# Residue replacements in a minibinder against Prp

The target was the ribosomal processing cysteine protease Prp from Eubacteriales.

Target sequence: MIKAVIYHNKDGKIKGFKVKGHAGFGTAGNDIVCAAVSAVVYTALGGLDELAGFRNFVERDGYMECHVPDGLNETESYIADIILKTMVIGLRQIEADYSEYIQLRFKEV

Starting binder: MSENERRVEEAKKAAEILSKETGKEWVVEVVKAKTKKGKERAFAFVYLKDNPEMAKLVKEAAEALKNGGF

This is the structural model for those sequences.
Amino acid sequence: MIKAVIYHNKDGKIKGFKVKGHAGFGTAGNDIVCAAVSAVVYTALGGLDELAGFRNFVERDGYMECHVPDGLNETESYIADIILKTMVIGLRQIEADYSEYIQLRFKEV
Amino acid sequence: MSENERRVEEAKKAAEILSKETGKEWVVEVVKAKTKKGKERAFAFVYLKDNPEMAKLVKEAAEALKNGGF
Repeated sequence: MIKAVIYHNKDGKIKGFKVKGHAGFGTAGNDIVCAAVSAVVYTALGGLDELAGFRNFVERDGYMECHVPDGLNETESYIADIILKTMVIGLRQIEADYSEYIQLRFKEV
Repeated sequence: MSENERRVEEAKKAAEILSKETGKEWVVEVVKAKTKKGKERAFAFVYLKDNPEMAKLVKEAAEALKNGGF
């Protein structure tokens, strides 16, 4: 099972996220979910790098963590937030049909 | 509005906002696949059109979803 946690402030601005779980499990359902989640997450990370100017993430086997740095200007901060909210749209779509393979949670910070 | 239509509409709105605010073209790739119950569901991916790494990831995910009876 993939577990994704989205961190947001009281105003709903996304401050970071964590994705944990095994990629490439031997069942077809797990492979599909891993491929879809990877596309959604890495597209968001690429957008953050190219358009908001930061690469603050940690990656290892079955684990990804990203934090929005505090030093972004208003434009960078806004762009990062809309990229990450777009990522969440994609993750919710996957969860809705593959709820046995991914759990999406939200935490206020 | 159907769930498939809602998913596509949400993704198109996100792509429109991203394109406007970044000055770059963000696009939607819609992939139809079957759920466990045999229903067809749309998966909508939003990515930057002129980024080949994003396009490749979305294409790989689309192929996996279409072939999801592996």

Every structure and binding verdict below came from a computed prediction, not a measurement.

## 1. A61K

Mutant A61K was classified as reducing predicted affinity. Binder A61, on helix 2, had only grazed target A35, A36 and A39, and with lysine there the complex could not be modelled confidently. A long, charged side chain probably had little room against this alanine patch. The starting design remained the incumbent, the best so far.

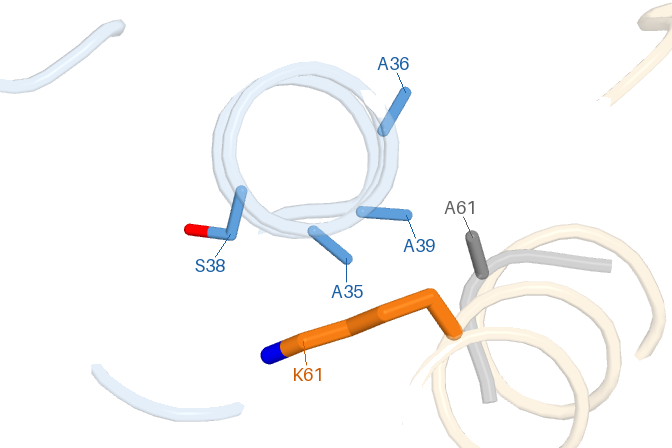
Binder A61K beside target A35, A36, S38 and A39, with the old side chain gray, the new one orange and target residues blue. Dashes in these pictures mark polar contacts in a single prediction; the discussion ignores those that don't recur across predictions.

## 2. T22E

Next to the incumbent, T22E was predicted to bind worse. Binder T22, on helix 1, had rested against target L51 and I79, and the mutant had no reliable placement. Those aliphatic neighbours offered nothing to compensate a partly buried carboxylate, which may explain the loss.

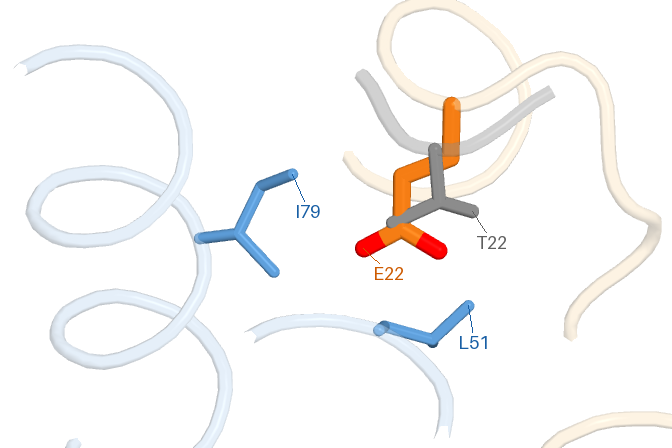
Binder T22E, overlaid on the earlier design's pose, with target L51 and I79.

## 3. E10A+L48N+G68A

Following E10A+L48N+G68A, the binder was expected to bind more weakly. Its E10 (helix 1) had leaned on target I89, while its L48 (strand 2) and G68 (a loop) had skimmed target E50 and I32, respectively. No dependable complex emerged, and the effects of the replacements could not be separated.

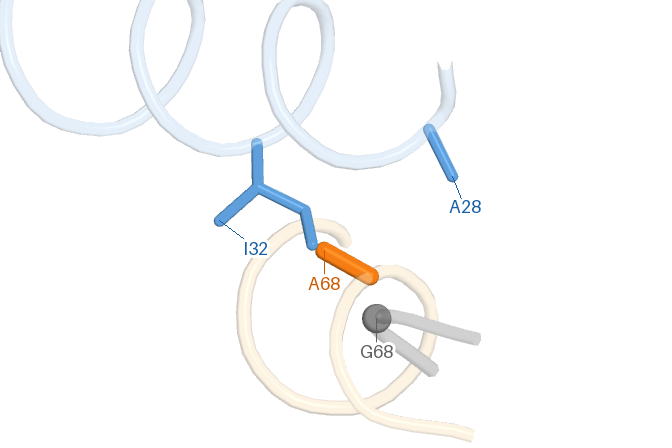
Binder G68A, superimposed on the earlier design's pose, with target A28 and I32.

## 4. V46Y

V46Y weakened predicted binding. Binder V46, on strand 2, had sat against target T86, whereas the tyrosine mutant's position was uncertain. Compact, branched valine suits a strand facing a helix, and the much larger ring may have held the two apart.

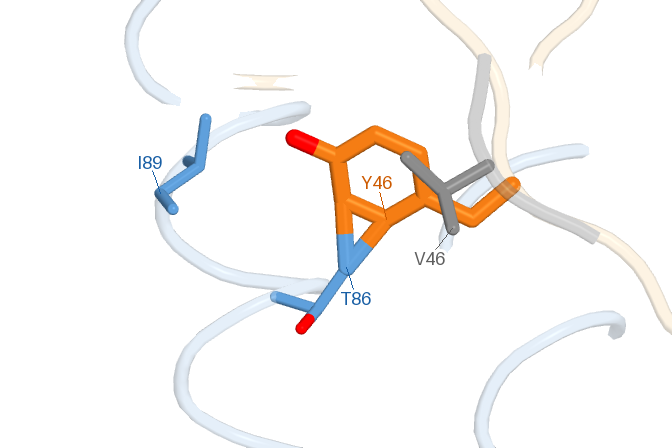
Binder V46Y near target T86 and I89.

## 5. R7G+A14M+Y47R

The prediction for R7G+A14M+Y47R was reduced affinity. On binder helix 1, R7 had formed a salt bridge with target D97 and a backbone hydrogen bond to target Q93, and A14 had met target T86. Binder Y47, on strand 2, had brushed target T43. The mutant's binding mode was unresolved, leaving the missing arginine charge and crowding by methionine as plausible but unseparated causes.

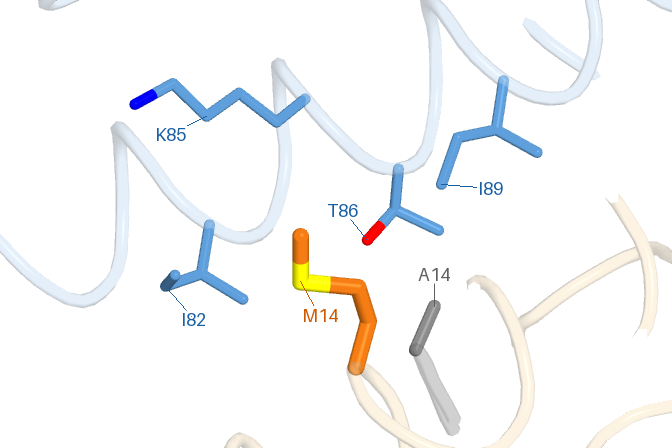
Binder A14M with target I82, K85, T86 and I89.

## 6. G68W

Compared with the incumbent, G68W bound worse in the prediction. This binder loop glycine had made only marginal contact with target I32, and tryptophan gave no trustworthy arrangement. The loop may have needed glycine's backbone freedom, or lacked space for an indole.

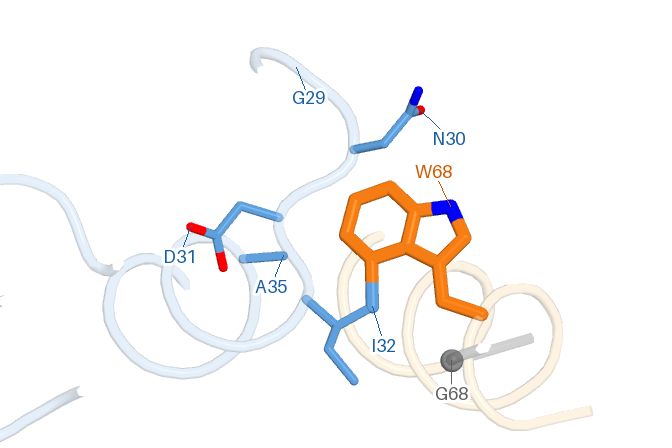
Binder G68W alongside target G29, N30, D31, I32 and A35.

## 7. K36Q+F45M+F70V

After K36Q+F45M+F70V, modelled binding was weaker. Binder K36 (strand 1) had formed a salt bridge with target E100, binder F45 (strand 2) had covered target A36, A39 and V40, and binder F70 (a loop) had just reached target A28. The mutant could not be placed reliably. Losing the charge or either aromatic ring could have been responsible.

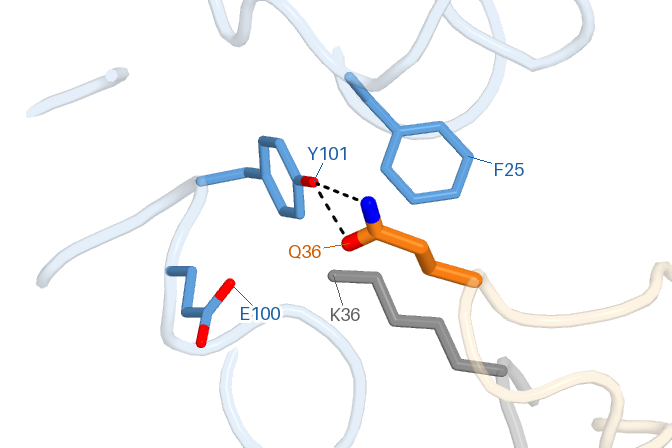
Binder K36Q with target F25, E100 and Y101.

## 8. E10A

E10A on its own weakened computed binding. Binder E10 had lain against target I89, and the alanine mutant yielded no convincing complex. Glutamate's methylene groups can cover a hydrophobic neighbour while its charge stays solvated, and alanine was probably too short to do so.

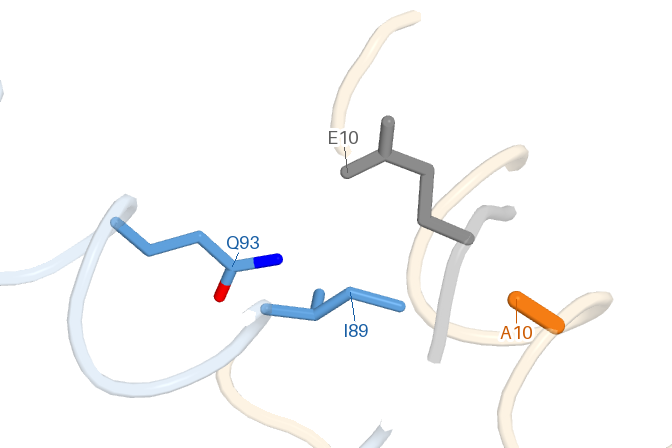
Binder E10A near target I89 and Q93.

## 9. M54I

Mutant M54I was predicted to be affinity-reducing. Binder M54, on helix 2, had stretched across target T43 and G46, while the mutant's contacts remained uncertain. Flexible methionine can settle into the shallow space beside a helical glycine, where beta-branched isoleucine may have fitted poorly.

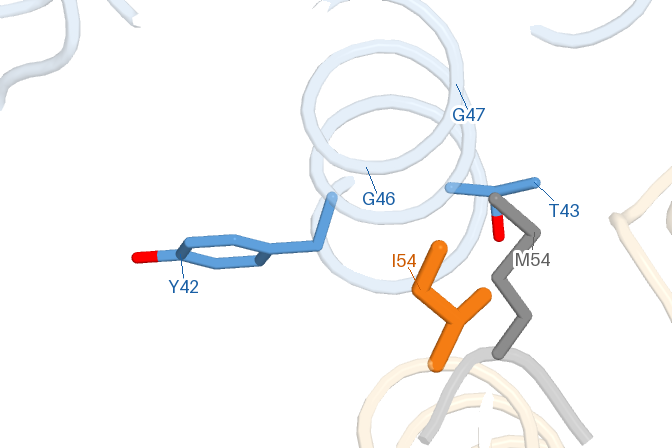
Binder M54I facing target Y42, T43, G46 and G47.

## 10. T35I+L57F+L65M

Next to the incumbent, T35I+L57F+L65M was predicted to bind far better. On binder strand 1, I35 kept threonine's contact with target D97. On helix 2, F57 kept leucine's partners, target A39 and Y42, while M65 met target A36 in place of I32 and Y98. Elsewhere, binder R7 gained a hydrogen bond to the backbone of target Q93, binder F43 also reached that glutamine, and binder W26 reached target I83.

An aromatic ring beside target Y42 and a more flexible residue at binder position 65 may have seated the whole binder better, although no replacement was tested alone. All three were carried forward in the new incumbent.

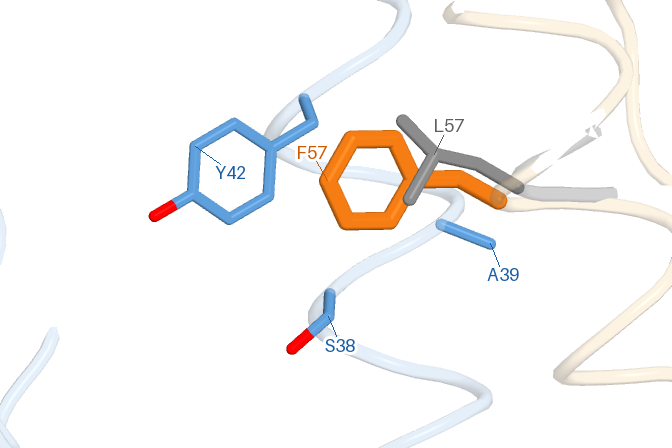
Binder L57F with target S38, A39 and Y42.

## 11. G68A

Following G68A, the binder was expected to bind far more weakly. Its G68 had lightly touched target F25 and I32, yet adding just a methyl group left the complex ill-defined. Since tryptophan had also fared worse, the loop probably depended on glycine's conformational freedom or minimal size.

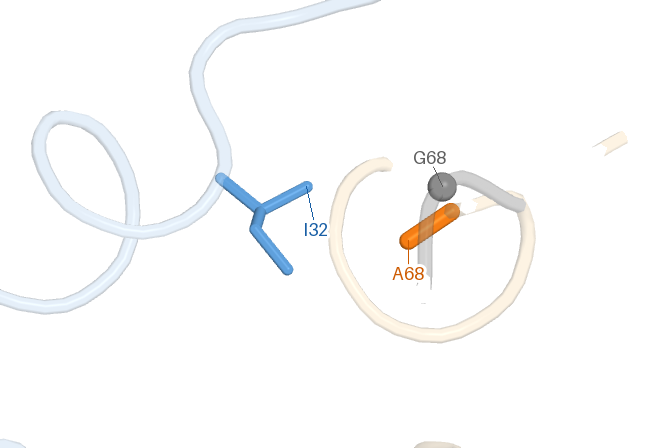
Binder G68A beside target I32.

## 12. E10D+R41I+N51D

E10D+R41I+N51D greatly weakened predicted binding. Binder E10 had contacted target I89, binder R41 (strand 2) had made a salt bridge with target D97, and binder N51 (a loop) had hydrogen-bonded to target E50. No credible placement remained. Removing a positive charge beside one target acid and adding a negative charge beside another were likely, though not isolated, causes.

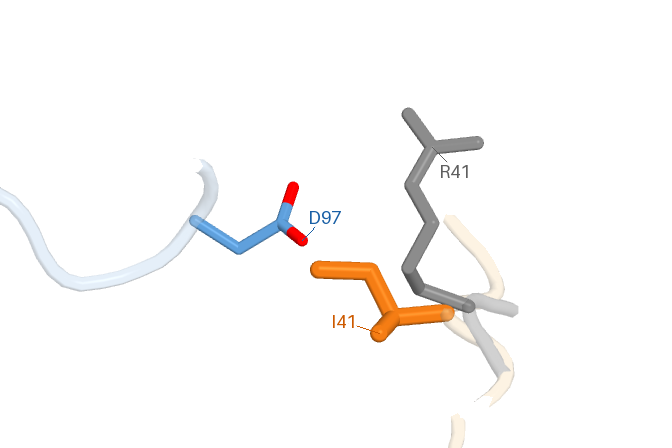
Binder R41I, overlaid on the earlier design's pose, with target D97.

## 13. A33V

Mutant A33V was classified as sharply reducing predicted affinity. On binder strand 1, alanine and valine both only grazed target Y98, but nearby binder I35 lost its contact with target D97. The extra bulk may have nudged the strand, though so small a contact change did not explain the size of the drop.

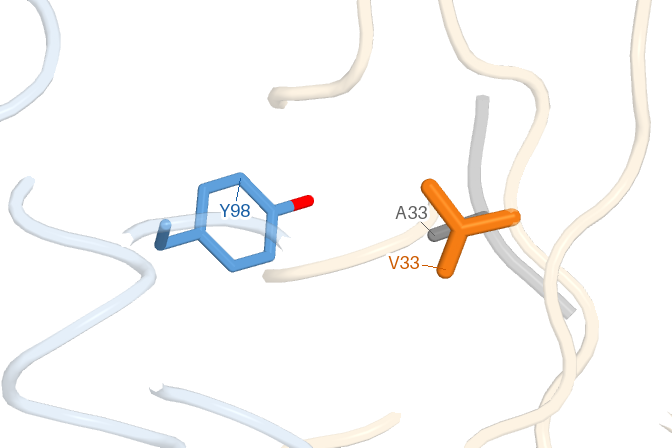
Binder A33V next to target Y98.

## 14. F57L+M65L+G69N

Against the incumbent, F57L+M65L+G69N was modelled as binding far worse. Binder L57 still met target A39 and Y42, binder L65 returned from target A36 to I32 and Y98, and binder loop residue N69 skimmed target I32 as glycine had. Binder F43 lost target Q93 and I94, and binder F70 lost target F25, although binder L48 gained target L51.

Undoing the helix 2 replacements while keeping I35 suggested that F57, M65 or both had mattered to the earlier gain. G69N confounded that reading.

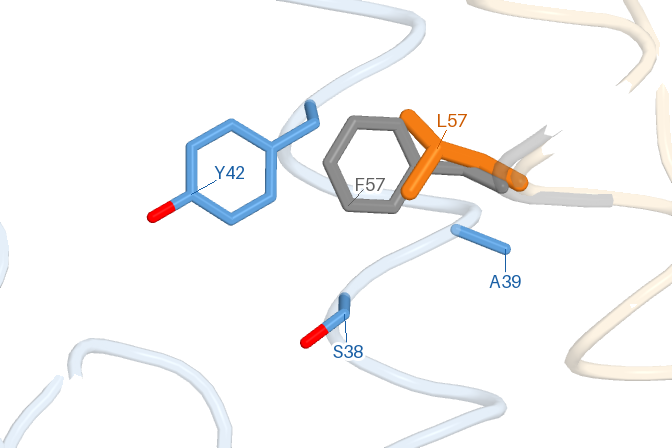
Binder F57L with target S38, A39 and Y42.

## 15. A14W+W26S+F43R

With A14W+W26S+F43R, computed binding became far weaker. Binder A14 had faced target T86, binder W26 (strand 1) had covered target L51 and I83, and binder F43 (strand 2) had nestled among target Q93, I94, D97 and Y98. The mutant had no well-defined bound position. It lost two interface rings and put bulk at a seemingly tight site, any of which could have hurt.

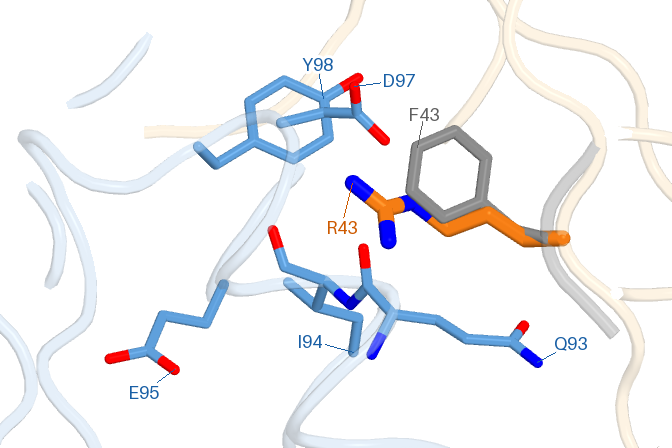
Binder F43R, superimposed on the earlier design's pose, with target Q93, I94, E95, D97 and Y98.

## 16. I17L

I17L improved predicted binding. On binder helix 1, isoleucine had only brushed target Y78 and I82, whereas leucine sat firmly against I82. Moving the branch point outward probably brought the same hydrophobic volume closer to the target, and leucine also tends to suit helices better. This mutant became the incumbent.

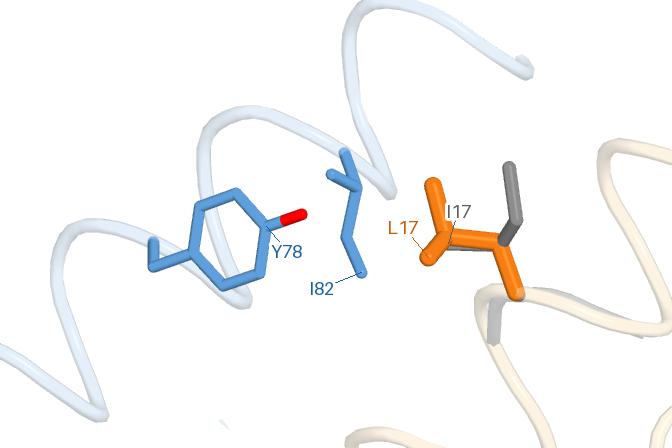
Binder I17L near target Y78 and I82.

## 17. R7K+E10P+E21Y

The prediction for R7K+E10P+E21Y was greatly reduced affinity. Along binder helix 1, R7 had hydrogen-bonded to target Q93 and paired with target D97, E10 had met target I89, and E21 had lain against target Y78 and I82. The mutant complex was unresolved. Proline may have disrupted the helix, and lysine may have failed to reproduce arginine's hydrogen bonding, but none of the replacements was tested separately.

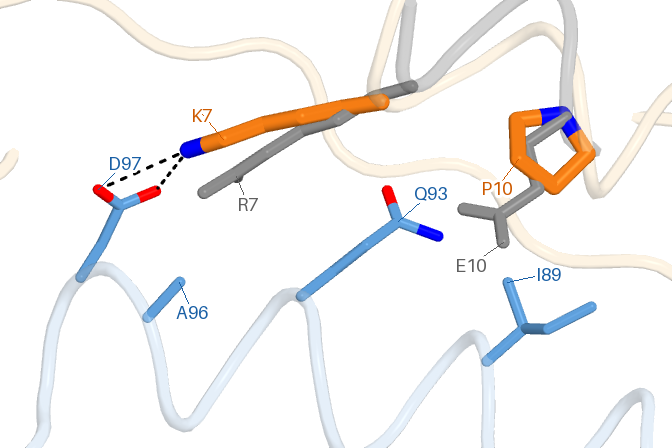
Binder R7K+E10P with target I89, Q93, A96 and D97.

## 18. M54H

Relative to the incumbent, M54H was predicted to bind worse. Binder H54 stayed against target T43 and added a hydrogen bond to its backbone, but lost methionine's contact with target G46. Binder W26 also gained target G47. Together with M54I, this suggested that a flexible, unbranched, nonpolar chain mattered more here than an added hydrogen bond.

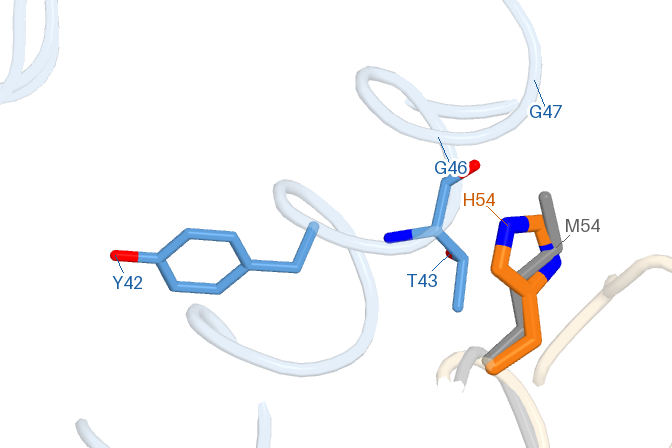
Binder M54H facing target Y42, T43, G46 and G47.

## 19. L18Y+E21R+A61Q

Following L18Y+E21R+A61Q, the binder was expected to bind far more weakly. On its helix 1, L18 had fitted among target I82, I83 and T86, and E21 had adjoined target Y78 and I82. Binder A61 had skimmed target A35, A36 and A39. No reliable complex resulted. Tyrosine may have overfilled its site and glutamine may have crowded the alanine patch, as suspected for A61K, but the causes stayed entangled.

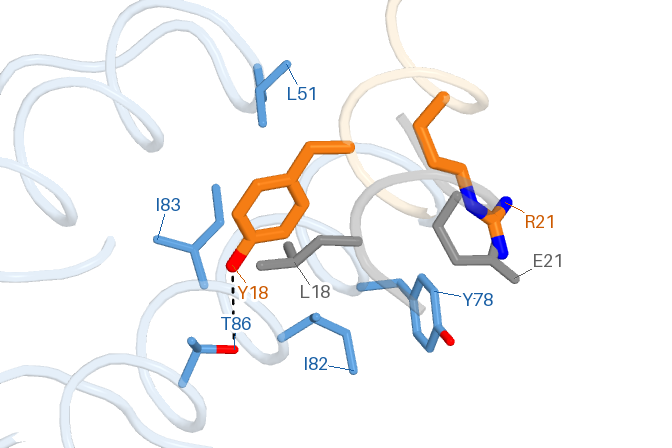
Binder L18Y+E21R with target L51, Y78, I82, I83 and T86.

## What the predictions favored

The best design was the starting binder with I17L+T35I+L57F+L65M. It was predicted to bind far better than the start, with a confidently modelled interface.

Final binder: MSENERRVEEAKKAAELLSKETGKEWVVEVVKAKIKKGKERAFAFVYLKDNPEMAKFVKEAAEAMKNGGF

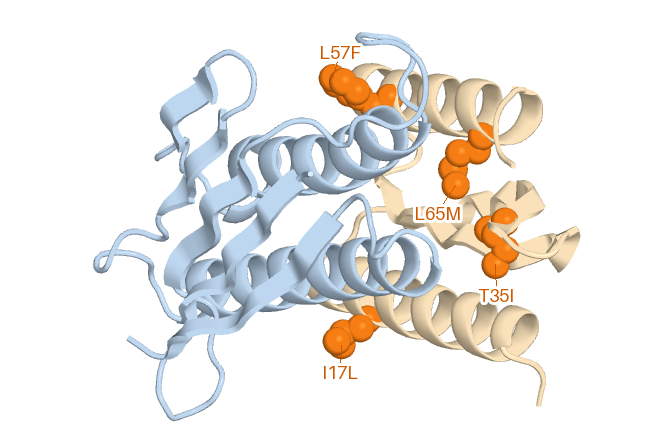
The final complex, with the target pale blue, the binder pale orange and side chains that differ from the start as orange spheres.

The predictions favored closely fitted nonpolar side chains against the target's helices. Binder A14, L17, L18 and V46 covered the surface formed by target I82, I83 and T86, with binder T22 and W26 at target L51. Binder F45, M54, F57 and M65 lined the target helix from A36 to G46, and binder F43 placed a ring among target Q93, I94, D97 and Y98. Single replacements supported leucine at binder position 17 and methionine at 54, while I35, F57 and M65 were supported only as a group.

Around this core, the favored design kept complementary polar partners: binder R7 and R41 for target D97, binder K36 for target E100, and binder N51 for target E50. Binder R7 and the backbone of binder A44 hydrogen-bonded to target Q93, and binder E10 supplied a side chain long enough to meet target I89.

The predictions disfavored the larger residues tried at binder A33, V46, A61 and G68, a carboxylate at 22, alanine at 10, and isoleucine or histidine at 54. Combinations that removed salt bridges or interface aromatics also fared worse, though the cost of each individual loss remained unknown.